Swapping side chains in a helical minibinder against an FMN reductase-like protein

The target is an NADPH-dependent FMN reductase-like domain-containing protein from Gammaproteobacteria; the sequence used may be one domain of it. The binder is a 74-residue minibinder. Every verdict on binding here comes from a predicted score for the interface, and the structures are modelled too, so nothing was measured.

Target sequence: MSSVVLFSSANKQGNTAQVVQALAQQVSLKVINLDELSITPYNYANQYPQDDFYPLVETLLSADNIIFASPIYWHCPTAQMKAFMDRMTELLDVSHLKPKARALANKRGFIISSSAQAEVCPIFESIFAKMYRYYDMSYQGNLHGDFSSGQANIDSNALLKFAQQLDAAKRPCNNATSITSI
Starting binder sequence: GEEEAEEAERRRRYRHERRMQFFDASDDAEERMEFWDYIDEGDEAEENATPEEREAFERELDRRLEAVRAKAAQ

In the starting model, two binder helices and the loop between them lay against the target. On helix 1, Glu9 rested on the target's Tyr44, Arg12 paired with Asp93, His16 sat over Thr89 and Leu92, and Arg19, Met20 and Phe23 lined up along Tyr134. Asp24, near the end of that helix, and Asp27, in the loop, faced the target's Lys130 and Arg133. On helix 2, Trp36 lay over Ala101, Arg102 and Tyr135, while Asp37, Asp40 and Asp43 faced Lys98 and Arg102. Each step below swapped one or two binder residues and compared the result with the baseline, the best design so far.

Step 1 was the swap D43F. Asp43, on helix 2, formed a salt bridge with the target's Lys98. The variant was a far poorer predicted binder, and the baseline stayed as it was. The model no longer placed the interface with confidence, so no new contacts can be read. A likely reason is that phenylalanine has no charge to offer a lysine.

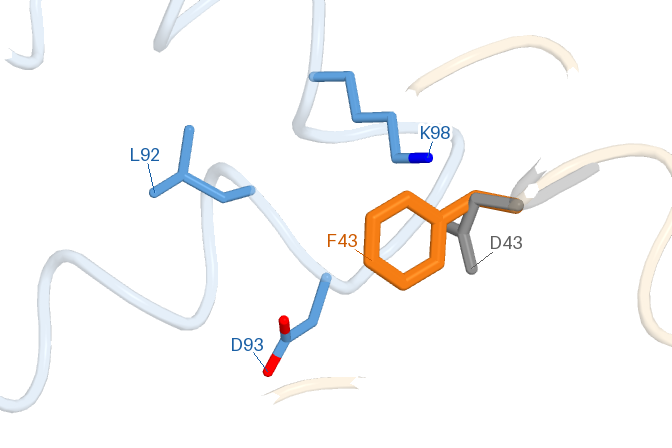
Close-up of D43F laid onto the earlier design's pose, with the old side chain in gray, the new one in orange and the target's Leu92, Asp93 and Lys98 in blue. In every panel, a dashed line is a polar contact in that particular model; only those that persist from model to model count as bonds in the text.

Step 2 paired D24N with D27N. Asp24 had a salt bridge with the target's Lys130, and Asp27 had one with Arg133. The calculation strongly disfavored the pair, and the baseline was kept. Again the pose was too uncertain to show contacts. Asparagine is close to aspartate in size but neutral, so lost charge pairing probably hurt, though the two swaps cannot be separated.

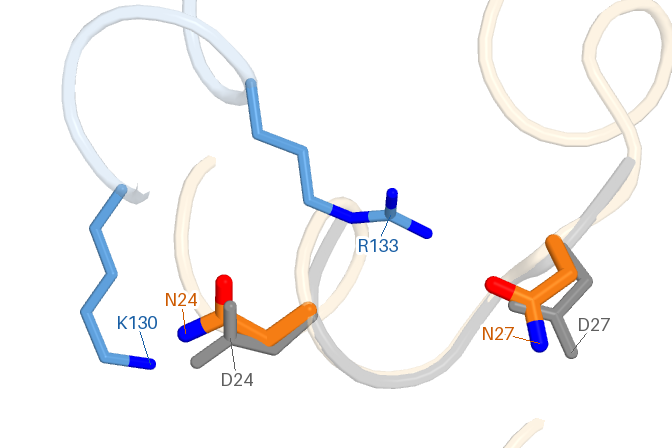
Close-up of D24N and D27N laid onto the earlier design's pose, near the target's Lys130 and Arg133.

Step 3 combined R13M on helix 1 with E44P on helix 2. Arg13 made only a glancing contact with the target's Tyr44, and Glu44 touched nothing steadily. This was a poorer predicted binder, by a plain rather than a large margin, and the baseline held. Neither new residue made a lasting contact with the target, so the contacts do little to explain the drop.

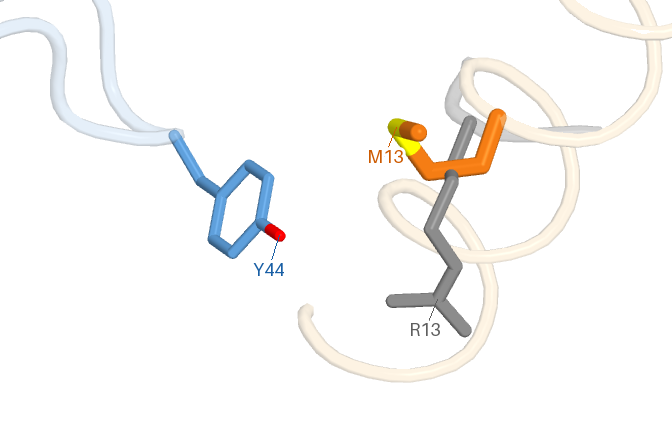
Close-up of R13M near the target's Tyr44.

Step 4 combined E9P with D27E. Glu9 lay against the target's Tyr44, and Asp27 held its salt bridge with Arg133. The calculation favored the variant, which became the new baseline, carrying Pro9 and Glu27. Pro9 still lay against Tyr44, Glu27 touched Arg133 only lightly, and the unchanged Arg13 gained a hydrogen bond to Tyr44. An uncharged residue may suit the tyrosine ring better than glutamate did, but the pair came together and neither swap can claim the gain.

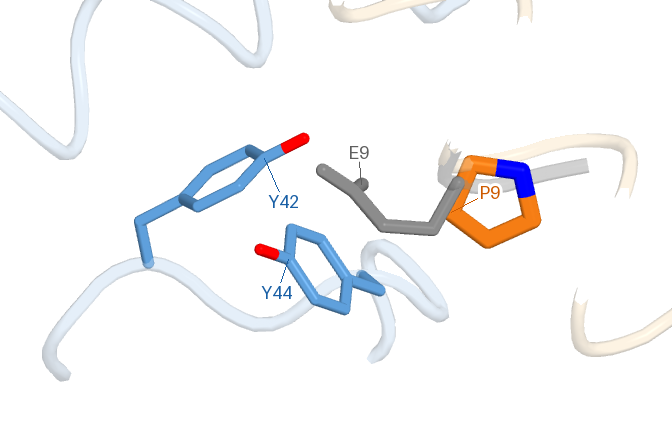
Close-up of E9P near the target's Tyr42 and Tyr44.

Step 5 joined R12N to M33Y. Arg12 had a salt bridge with the target's Asp93 and a side-chain hydrogen bond to the backbone of Tyr44; Met33, on helix 2, rested on Asp136. The result was a much poorer predicted binder, and the baseline did not change. Asn12 only grazed Asp93. Tyr33 lay on Arg102 and hydrogen-bonded to Asp136, while Trp36 lost its contact with Tyr135. The missing positive charge opposite Asp93 is a plausible cause, although Tyr33 may share the blame.

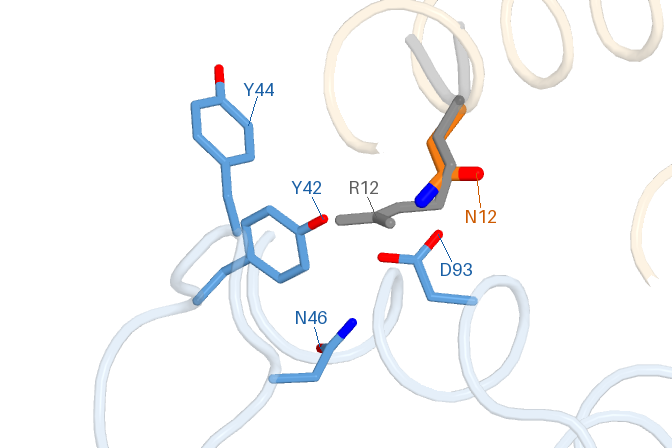
Close-up of R12N near the target's Tyr42, Tyr44, Asn46 and Asp93.

Step 6 was R19V alone. Arg19 lay along the target's Tyr134, and its side chain hydrogen-bonded to that residue's backbone. Valine here was heavily disfavored by the calculation, and the baseline stayed put. No trustworthy pose emerged. Valine is shorter and cannot form hydrogen bonds through its side chain, which probably explains the loss.

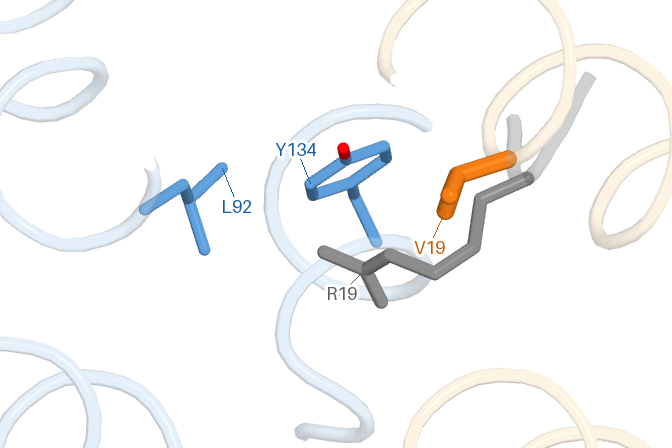
Close-up of R19V near the target's Leu92 and Tyr134.

Step 7 was W36D. Trp36, on helix 2, covered the target's Ala101, Arg102 and Tyr135, and its backbone hydrogen-bonded to Arg102. The variant came out as a far poorer predicted binder, leaving the baseline in place. Its contacts could not be read reliably. Aspartate could in principle attract Arg102, but it is small and charged, and likely a bad substitute for a broad aromatic surface.

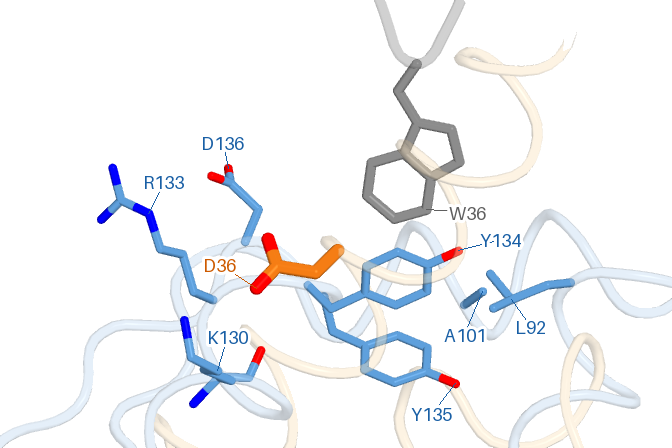
Close-up of W36D laid onto the earlier design's pose, near target residues including Ala101, Tyr134 and Tyr135.

Step 8 paired R19N with D40N. Arg19 had the same contacts with the target's Tyr134 as before, and Asp40 had salt bridges with Lys98 and Arg102. The calculation rejected the pair by a wide margin, and the baseline remained. The interface was not modelled confidently. Both swaps removed a charge, and Asn19 is also shorter than arginine; either could have contributed.

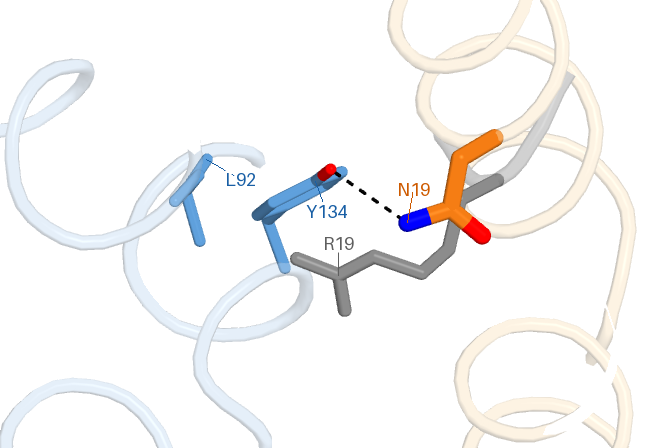
Close-up of R19N near the target's Leu92 and Tyr134.

Step 9 put aromatic residues at two helix 2 positions, D40W and D43Y. Asp40 bridged the target's Lys98 and Arg102, and Asp43 also paired with Lys98. Together the swaps made a much poorer predicted binder, so the baseline carried on. No dependable contacts appeared. Neither tryptophan nor tyrosine supplies the negative charge that these basic residues had been facing, a likely reason for the result.

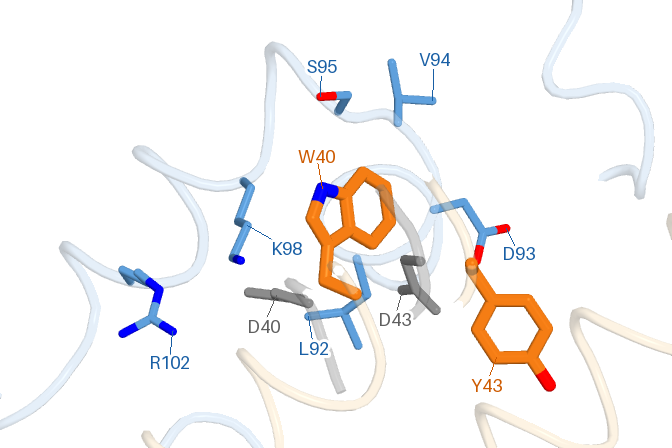
Close-up of D40W and D43Y near target residues including Lys98 and Arg102.

Step 10 was H16T. His16 lay on the target's Leu92, with side-chain hydrogen bonds to Asp93 and Tyr134 and a backbone hydrogen bond to Tyr134. Threonine was strongly disfavored by the calculation, and the baseline was retained. Only the backbone hydrogen bond survived at this position, and Trp36 lost its contact with Tyr135. Threonine is probably too small to replace what the histidine side chain did.

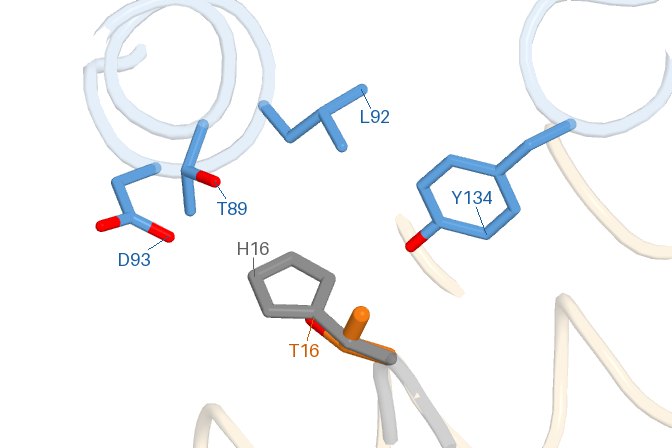
Close-up of H16T near the target's Thr89, Leu92, Asp93 and Tyr134.

Step 11 combined R32M with D37E. Arg32 had a salt bridge with the target's Asp136 but also sat near the like-charged Arg133; Asp37 had a salt bridge with Arg102. The pair was a far poorer predicted binder, and the baseline stood. The model gave no reliable placement. Met32 gave up a charge and Glu37 kept one on a longer side chain, so the loss of the Asp136 pairing is one possible cause, not an isolated one.

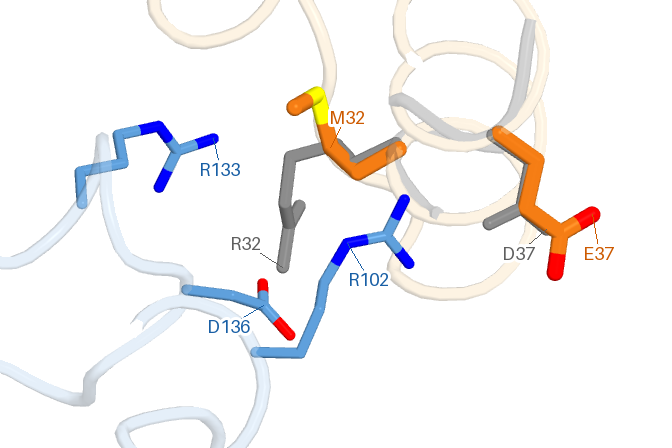
Close-up of R32M and D37E laid onto the earlier design's pose, near the target's Arg102, Arg133 and Asp136.

Step 12 joined P9I to E34R. Pro9 rested on the target's Tyr44, while Glu34, on helix 2, had no steady contact. The calculation favored this variant, and it became the new baseline, with Ile9 and Arg34. Ile9 kept the contact with Tyr44, Arg34 still touched nothing steadily, and Arg12 gained a hydrogen bond to Tyr42. Isoleucine's larger nonpolar side chain may suit Tyr44, but the contribution of Arg34 is unknown.

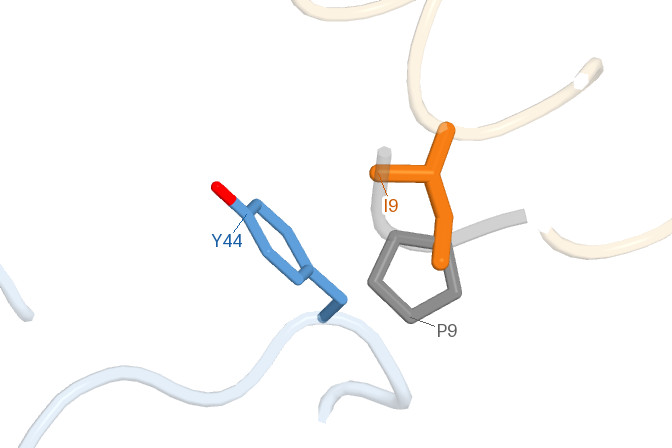
Close-up of P9I near the target's Tyr44.

Step 13 combined W36F with D40H. Trp36 now covered the target's Leu92, Ala101, Arg102 and Tyr135, and Asp40 still bridged Lys98 and Arg102. The outcome was a much poorer predicted binder, and the baseline was unchanged. The pose was again unreliable. Phenylalanine is aromatic but smaller than tryptophan, and histidine lacks aspartate's negative charge; which mattered more is unclear.

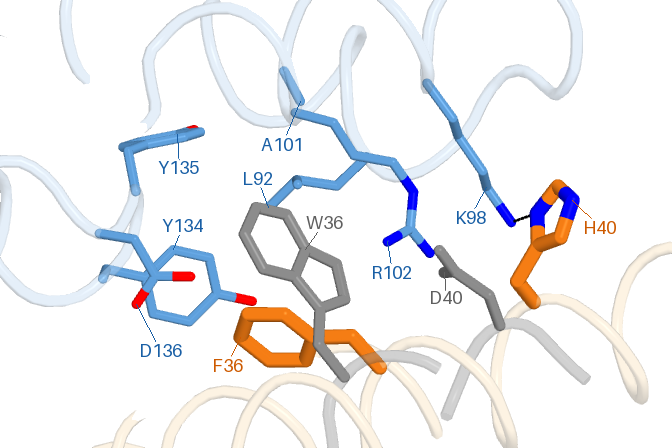
Close-up of W36F and D40H near target residues including Lys98, Ala101, Arg102 and Tyr135.

Step 14 was A29L. Ala29, at the start of helix 2, made no steady contact with the target. The swap was disfavored by a large margin, and the baseline stayed. Leu29 just grazed the target's Asp136, and Arg13 lost its hydrogen bond to Tyr44. A nonpolar side chain has little to offer an acidic residue, though that alone may not account for so large a drop.

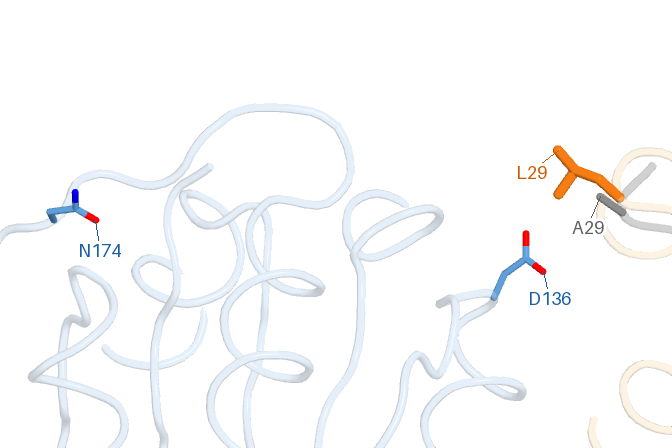
Close-up of A29L near the target's Asp136 and Asn174.

Step 15 paired I9L with R13P. Ile9 lay on the target's Tyr44, and Arg13 both rested on that tyrosine and hydrogen-bonded to it. The calculation found a far poorer predicted binder, and the baseline was kept. Leu9 met Tyr44 only lightly, and Pro13 touched it without the hydrogen bond, while Arg19 gained one to Tyr134. Weaker contact at Tyr44 probably outweighed that gain, but the two swaps are not separated.

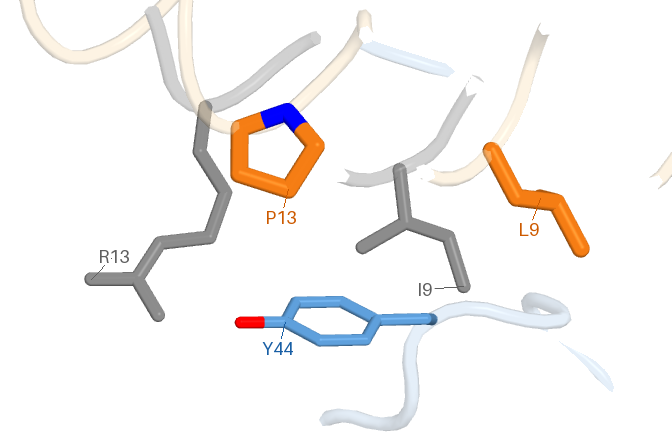
Close-up of R13P and I9L near the target's Tyr44.

Step 16 was A29R. Ala29 still had no steady contact with the target. The variant was a better predicted binder and became the new baseline. Arg29 lay against the target's Asp136 and formed a salt bridge with it, while Arg32 lost its own salt bridge there. The opposite charge at position 29 is the likely benefit, since leucine at the same place offered none.

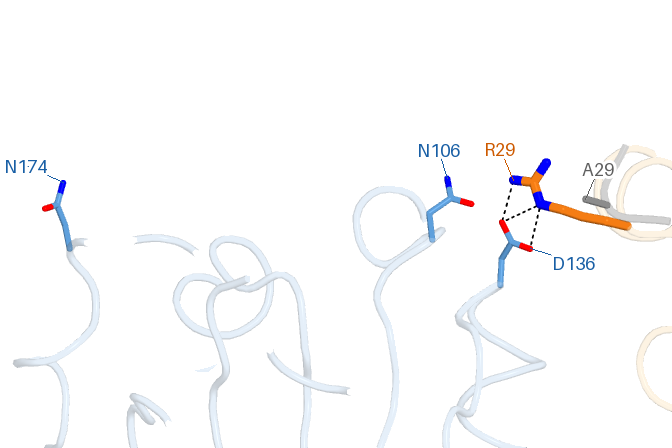
Close-up of A29R near the target's Asn106, Asp136 and Asn174.

The overall best design is therefore the one from step 16. It carries E9I, D27E, A29R and E34R relative to the start, and it is a far better predicted binder than the starting design.

Final binder sequence: GEEEAEEAIRRRRYRHERRMQFFDASEDREERMRFWDYIDEGDEAEENATPEEREAFERELDRRLEAVRAKAAQ

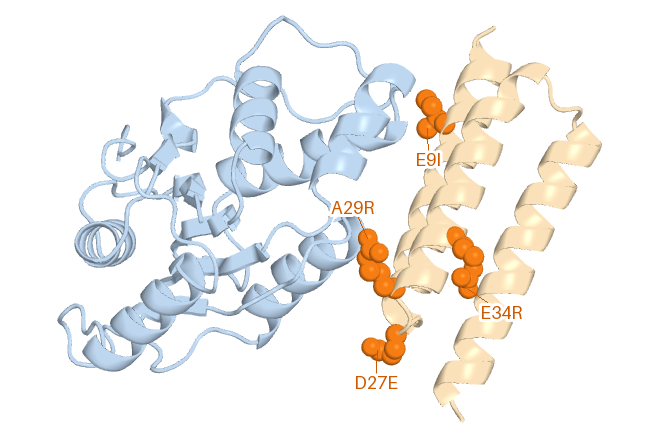
The whole final complex, with the target in pale blue, the binder in pale orange and the side chains that differ from the start as orange spheres.

What does this target want from a binder? The predictions favor negative charge facing its basic residues. Asp43 opposite Lys98 has the clearest support, because losing it alone was costly. Asp40, Asp37 and Asp24 fit the same pattern, but were only changed alongside other residues. At position 27, glutamate appeared in a favored pair and is modelled in a salt bridge with Arg133 in the final design.

Positive charge is favored opposite the target's acidic residues: Arg29 at Asp136, supported by a swap made alone, and probably Arg12 at Asp93. The middle of the interface favors larger side chains with specific contacts: His16 over Leu92 and Asp93, Arg19 along Tyr134, and Trp36 over Ala101, Arg102 and Tyr135. Threonine, valine and aspartate, respectively, each failed there in the calculation when tried alone. Near Tyr44, a nonpolar residue at position 9 looks suitable, with isoleucine in the best design, and keeping Arg13 seems prudent.

The predictions advise against neutralizing the charged residues that face an opposite charge, shrinking the central side chains, or placing a plain nonpolar residue beside Asp136. The effects of Met33, Arg32, Arg34 and Glu44 remain unresolved, because each was changed only in company.